# Mutations in an antibody Fv modelled against a Nocardia beta-sandwich domain

A lone arginine stands among the acidic strand residues of this site on the LtfC/p132/Gp6 beta-sandwich domain-containing protein from Nocardia. The binder is an antibody Fv. All structures and binding outcomes below are computer predictions, not measurements.

Target: MSDDIGNGPRYRAIILSAAAGFVHHIKPRTTPFPEGLEARIELWDSTLTTLLDTWDATSISTGLVAWGIVPATTNTIPENSRYRMYLTYPTAPALPYLWAHGQVVRQQ

Starting Fv: VH: EVKLQESGGGLVQPGGSMKLSCVASGFDFEYQAMSWVRQSPEKGLEWVAEIKQKSRGYATHYAESVKGKFIISRDDSKSRLYLQMNSLRAEDTGIYYCVLERRSSFLEFYWGQGTSVTVSS VL: DIQLTQSPAFMAASPGEKVTITCSVSSSVRRSYLHWYQQKSETSPKPWIYGASNLASGVPVRFSGSGSGTSYSLTISSMEAEDAATYYCQQSYRSPYTFGGGTKLEIK

This is the structural model for those sequences.
Amino acid sequence: MSDDIGNGPRYRAIILSAAAGFVHHIKPRTTPFPEGLEARIELWDSTLTTLLDTWDATSISTGLVAWGIVPATTNTIPENSRYRMYLTYPTAPALPYLWAHGQVVRQQ
Amino acid sequence: EVKLQESGGGLVQPGGSMKLSCVASGFDFEYQAMSWVRQSPEKGLEWVAEIKQKSRGYATHYAESVKGKFIISRDDSKSRLYLQMNSLRAEDTGIYYCVLERRSSFLEFYWGQGTSVTVSS
Amino acid sequence: DIQLTQSPAFMAASPGEKVTITCSVSSSVRRSYLHWYQQKSETSPKPWIYGASNLASGVPVRFSGSGSGTSYSLTISSMEAEDAATYYCQQSYRSPYTFGGGTKLEIK
């Protein structure tokens, strides 16, 4: 599987419910994540004009990036909000890469 | 452009009270956590208090040195941040800054110019 | 609380000299939460380096930042007179956010 620079980021919905938080992880495609990588999910309003919140990855390793965001935090994000998941590579200057984006869909 | 402007500093006697204000513009104030940071010759820079935005329940955090005597608050309709300082002592003397942490793919901090507080008899 | 210890507290450097300032952190923090400020007399601290290694806007390229975990540094490749200032490190990894004690850098 090729991971060409300039490939579009993944478009995927984040599914949220009031009963559960957000638990998610990602793995590198071919090359391990570098030491010093950072990862954040930006939560925007439906028009991408107001940044509502930013969810920091709760753990980062060369083989895994994971989020564990509690319901009290995830419940503040309205349906049809937009998210942008960034991996920021530890170059000089640091290089933000858009890993995934999409809408927030609420079930329940 | 982010702008933060503090006011309300001045001279106060020990045991007195003072309320600082910060007017904010150039960003969506209601969605951002805000902080007060102070600087003095004895203690250097110290993060004094933080108040989260409405979506985080306006949760507050205080430095141990001011817990129980300072109260951070905000008025989202006026884009204003406040610090009520009570039972002031000489150790509270310093320059007080209004600070924004803009959290995006990067973490960026914006500072006001500061307002001077002097606690002296 | 996470304590930051800067070394040296004071130093002087001649024009053209390489300068290195260190920040030791009492427990490991992630790079994106370690920042540097420059402060000159009568002014507020200016963001200088954010996320350990990213230069703030307008910062000369002779400045660089590096480090991870518990050890971070700010380097000036060639000292200039305008670089005389006090430099602070700061962590925003865990509340309460904390600062180093500062390094006063003078031109010789």

Numbering runs sequentially along each chain and follows no antibody convention. Each mutant is built on, and compared with, the best design so far.

## 1. Heavy R56G

The prediction is that R56G weakens binding. Heavy Arg56, in CDR-H2, forms a salt bridge with target Asp53 and rests against target Thr73. Glycine can supply neither contact, and the mutant has no reliable pose. Arginine stays.

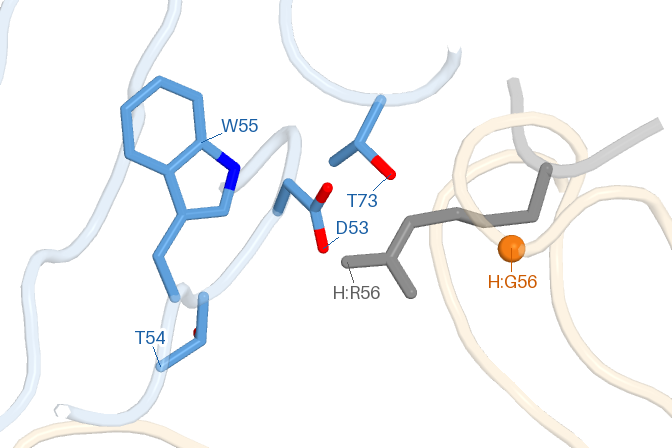
Heavy R56G near target Asp53 and Thr73, with the old side chain gray, the new one orange and target residues blue. The close-ups each come from a single predicted structure, whose polar contacts are dashed; some don't hold up in repeat predictions, and the text doesn't count them.

## 2. Heavy Y31F

For predicted binding, Y31F is inconsequential. Heavy Tyr31, in CDR-H1, lies against target Thr50 and Leu52, and phenylalanine does the same, suggesting that the hydroxyl adds little. Tyrosine is retained.

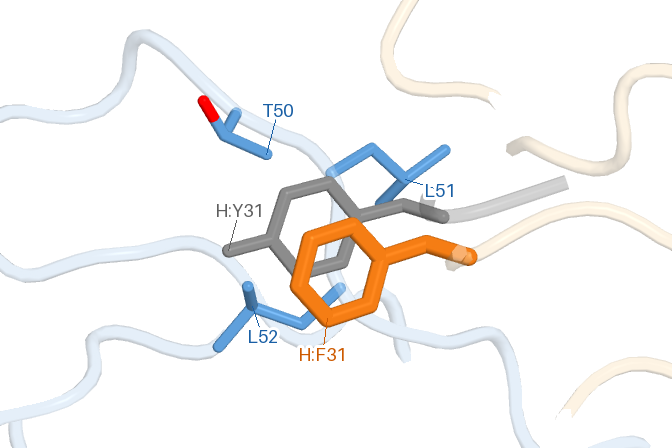
Heavy Y31F beside target Thr50 and Leu52.

## 3. Heavy R56L

For the R56L mutant, modelled binding deteriorates sharply. Leucine offers bulk but cannot pair with target Asp53, and the placement of the Fv becomes uncertain. Together with the glycine result, this suggests a need for arginine's charge and reach, so it remains.

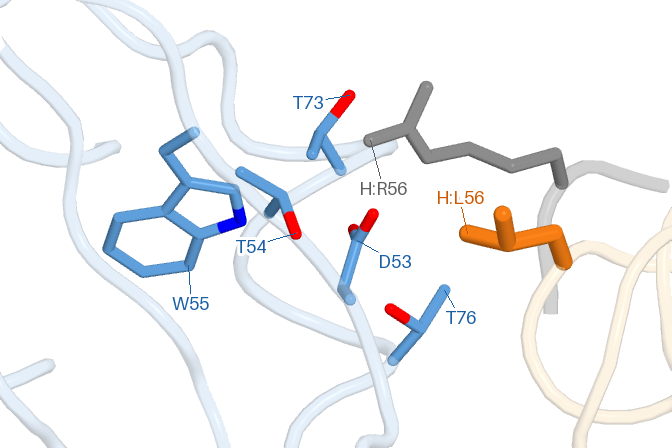
Heavy R56L near target Asp53, Thr73 and Thr76.

## 4. Heavy Y31S

The Y31S form is predicted to grip the target far less tightly. Serine keeps a hydroxyl but lacks the ring that covers target Thr50 and Leu52, and no dependable pose emerges. The ring appears to be the useful part of tyrosine, which stays.

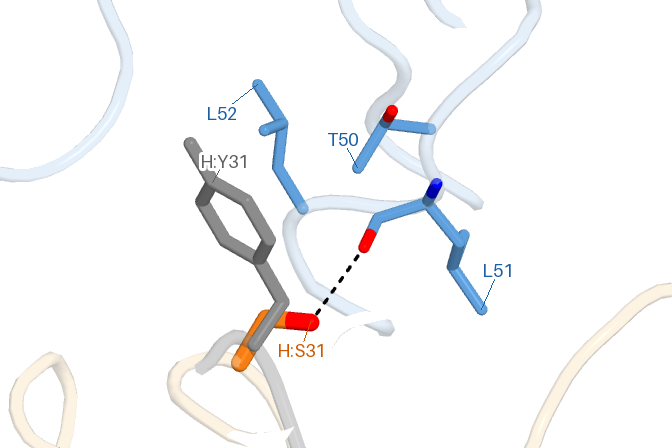
Heavy Y31S beside target Thr50 and Leu52.

## 5. Heavy S104E

S104E lowers the computed affinity. Heavy Ser104, in CDR-H3, only grazes target Arg40, Glu42, Leu51 and Thr54. Glutamate leaves the pose unresolved, perhaps because it crowds this spot or repels target Glu42. The mutation is dropped.

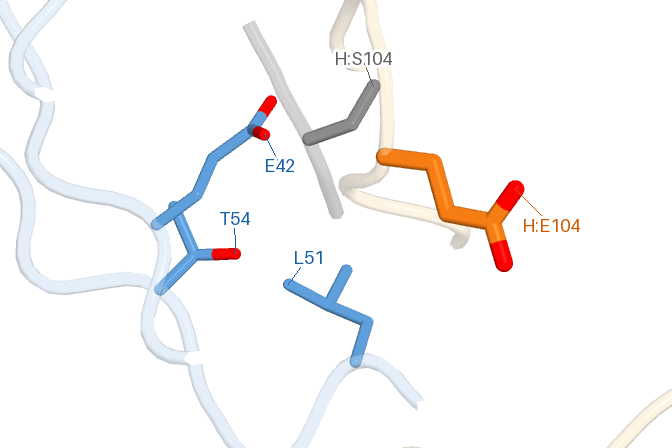
Heavy S104E near target Glu42, Leu51 and Thr54.

## 6. Heavy S55N

The expectation is that S55N leaves binding about the same. Heavy Ser55, in CDR-H2, touches target Thr76. Asparagine preserves that contact and adds a hydrogen bond to the backbone of target Leu52, which may only repay the cost of displacing water. Serine is kept.

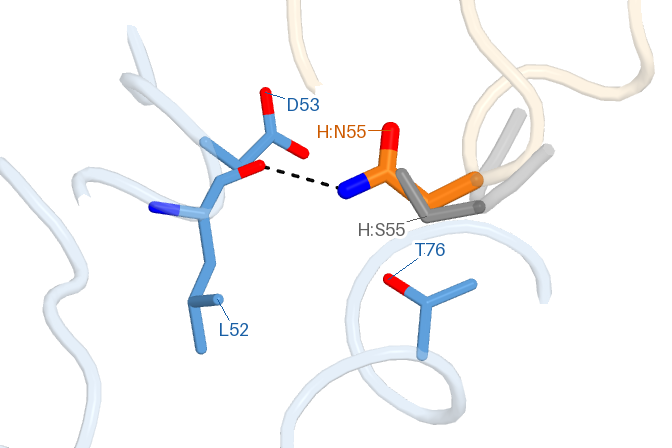
Heavy S55N near target Leu52, Asp53 and Thr76.

## 7. Light R30G

For modelled binding, R30G is very harmful. Light Arg30, in CDR-L1, lies along target Glu38 and Ile60, forms a salt bridge with that glutamate and hydrogen-bonds to the backbone of target Ala57. Glycine removes the side chain responsible, and the mutant cannot be placed with confidence. It is set aside.

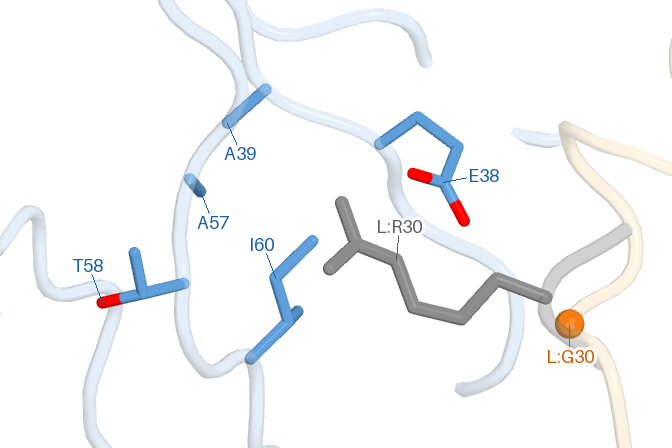
Light R30G, laid onto the earlier design's pose, near target Glu38, Ala57 and Ile60.

## 8. Light R30E

For the R30E mutant, predicted binding falls steeply. Glutamate restores some length but would face target Glu38 with a like charge, and the pose is again uncertain. Both replacements at light position 30 point to a need for a long, positive hydrogen-bond donor, and arginine remains.

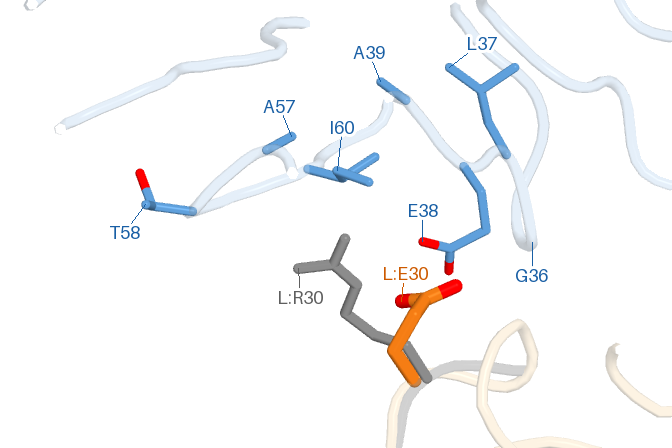
Light R30E, laid onto the earlier design's pose, near target Glu38, Ala57 and Ile60.

## 9. Heavy L107T

The L107T form is expected to grip the target more tightly. Heavy Leu107, in CDR-H3, merely leans on target Arg40, whereas threonine hydrogen-bonds to it. The backbones of heavy Ser104 and Phe106 also gain bonds to this arginine, while the heavy Ser105 backbone and light Ser32 lose theirs. Light Arg31 comes into contact with target Pro90.

A small polar neighbour plausibly suits the charged group better than leucine does, although the rearrangement may also contribute. This mutant becomes the best design so far.

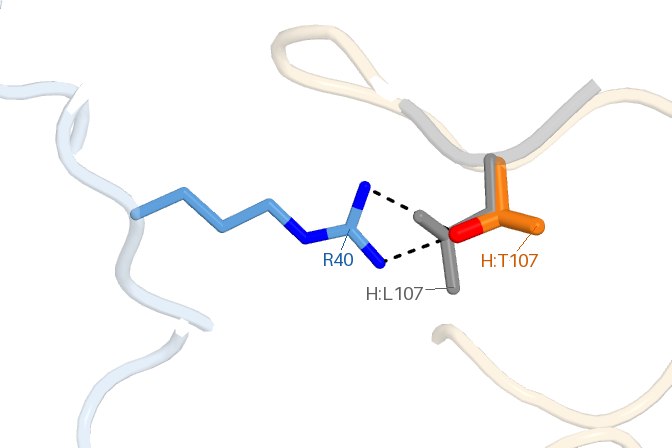
Heavy L107T beside target Arg40.

## 10. Heavy Y31I

Y31I reduces predicted affinity. Isoleucine still meets target Leu52, but both it and heavy Asp28 lose touch with target Thr50. A branched side chain seems unable to span the patch as a flat ring does, so tyrosine stays.

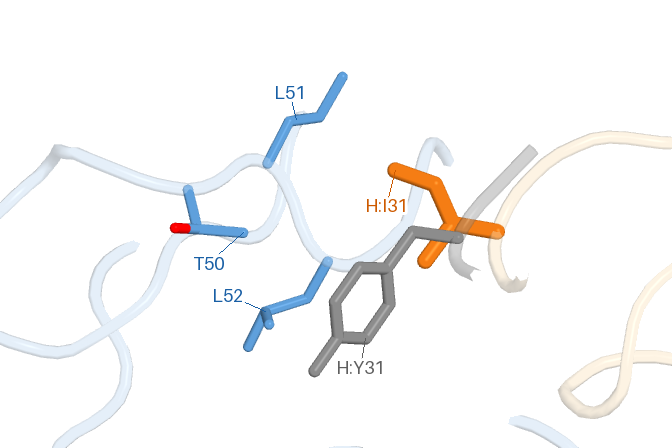
Heavy Y31I beside target Thr50 and Leu52.

## 11. Heavy S104P

The prediction is that S104P weakens binding. The backbone hydrogen bond from heavy Ser104 to target Arg40 disappears, and proline makes only glancing contacts. Light Arg31 also parts from target Pro90, and light Ser53 from target Thr91 and Ala92. Proline may constrain CDR-H3 enough to shift the Fv, and it is not adopted.

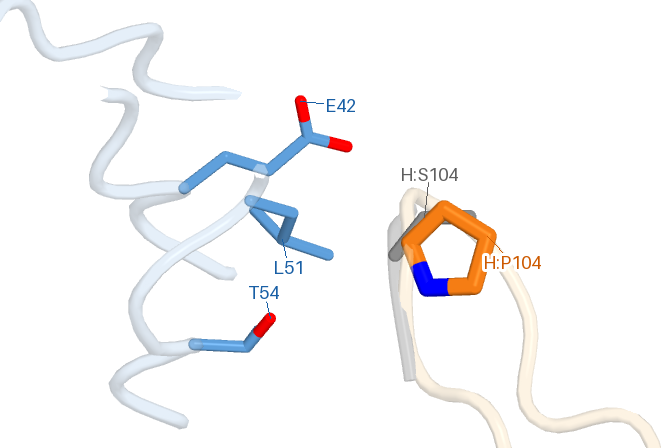
Heavy S104P near target Glu42, Leu51 and Thr54.

## 12. Heavy R102Y

For computed binding, R102Y is beneficial. Heavy Arg102, in CDR-H3, has no persistent contact with the target, whereas tyrosine settles against target Leu51. Covering this nonpolar side chain with a ring probably explains the gain. The mutation joins L107T in the best design so far.

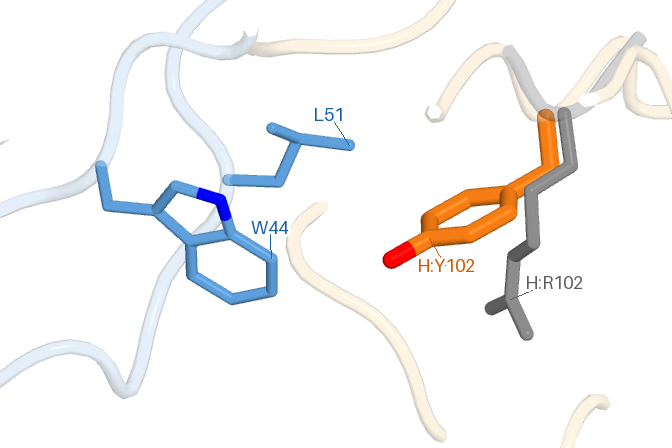
Heavy R102Y near target Trp44 and Leu51.

## 13. Heavy S104P

For the S104P mutant, now built with heavy Tyr102 present, predicted binding deteriorates. Proline keeps the backbone bond to target Arg40 and touches target Leu51, but the heavy Phe106 backbone loses its bond to that arginine. The losses differ between the two backgrounds, yet both fit a loop that accommodates proline poorly. Serine stays.

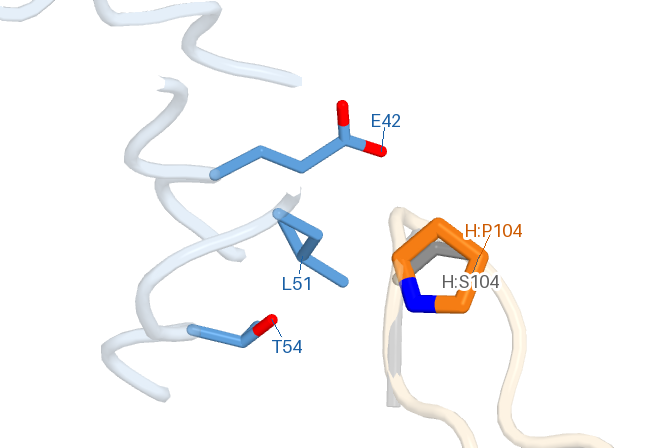
Heavy S104P beside target Glu42, Leu51 and Thr54.

## 14. Heavy Y31K

The Y31K form is modelled as gripping the target much less tightly. Lysine reaches target Leu52 but gives up target Thr50. Isoleucine loses that contact too, so the larger penalty may reflect a flexible, charged side chain on an uncharged patch. Tyrosine is retained.

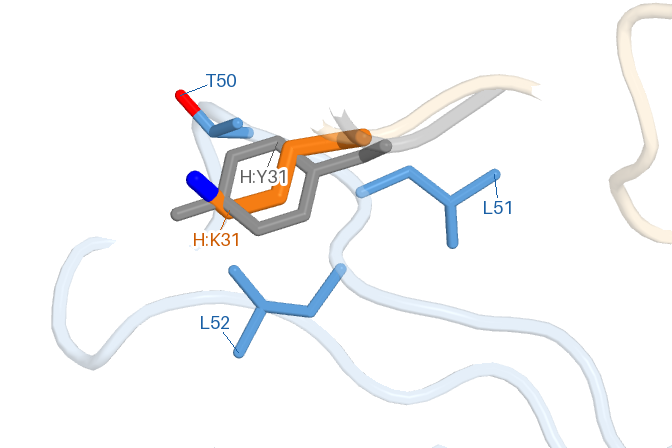
Heavy Y31K beside target Thr50 and Leu52.

## 15. Heavy S105V

S105V raises the computed affinity. Like serine, valine at this CDR-H3 position hydrogen-bonds through its backbone to target Glu42 and sits against target Tyr86, while the heavy Phe106 backbone loses its bond to target Arg40. These contacts do not explain the gain, though valine may cover the aromatic ring better. The mutation is carried forward.

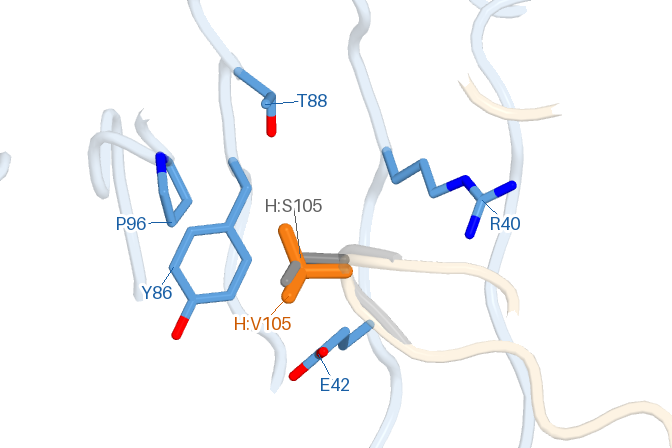
Heavy S105V near target Arg40, Glu42 and Tyr86.

## 16. Heavy R103E

The expectation is that R103E weakens binding. Heavy Arg103, in CDR-H3, sits near the like charge of target Arg40, but forms a salt bridge with target Asp56 and hydrogen-bonds to target Thr54 through both backbone and side chain. Glutamate pairs with target Arg40 instead and keeps only the backbone bond to Thr54. Light Tyr33 gains a bond to target Arg40, while light Arg30 leaves target Ile60.

The original contacts seem worth more than relief of the repulsion, so arginine stays.

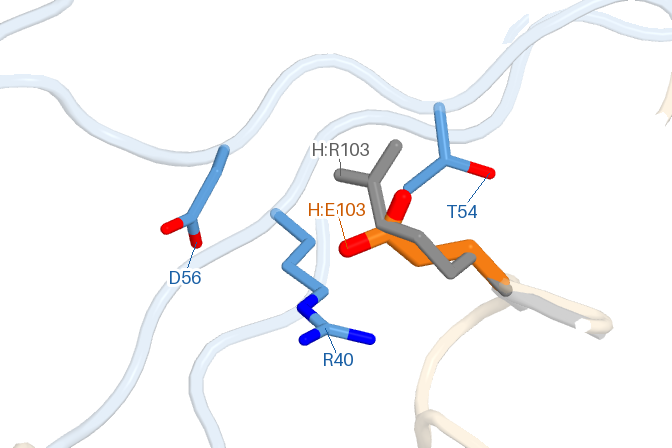
Heavy R103E among target Arg40, Thr54 and Asp56.

## The resulting design

The best design overall is mutant 15, carrying heavy R102Y, S105V and L107T. It is predicted to bind far better than the starting Fv, with a confidently modelled interface.

Final Fv: VH: EVKLQESGGGLVQPGGSMKLSCVASGFDFEYQAMSWVRQSPEKGLEWVAEIKQKSRGYATHYAESVKGKFIISRDDSKSRLYLQMNSLRAEDTGIYYCVLEYRSVFTEFYWGQGTSVTVSS VL: DIQLTQSPAFMAASPGEKVTITCSVSSSVRRSYLHWYQQKSETSPKPWIYGASNLASGVPVRFSGSGSGTSYSLTISSMEAEDAATYYCQQSYRSPYTFGGGTKLEIK

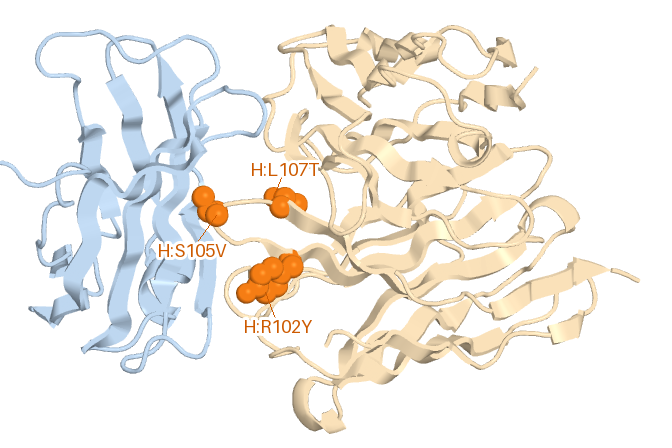
The final complex, with the target pale blue, the binder pale orange and side chains that differ from the start as orange spheres.

## What the target wants from a binder

The predictions favor arginines facing the acidic strand residues: light Arg30 for target Glu38, heavy Arg56 for target Asp53 and heavy Arg103 for target Asp56. Target Arg40 is best served, among the options tried, by a small polar threonine at heavy 107 and the backbone of heavy Ser104.

Uncharged surfaces favor rings and nonpolar side chains: tyrosine or phenylalanine at heavy 31 over target Thr50 and Leu52, tyrosine at heavy 102 against target Leu51, and valine at heavy 105 against target Tyr86. Heavy Phe106 covers target Thr88, Ala94 and Pro96, though it is untested by mutation. Heavy 55 accepts serine or asparagine.

The predictions argue against neutralizing or reversing the salt-bridging arginines, removing the ring at heavy 31, or placing proline or glutamate at heavy 104.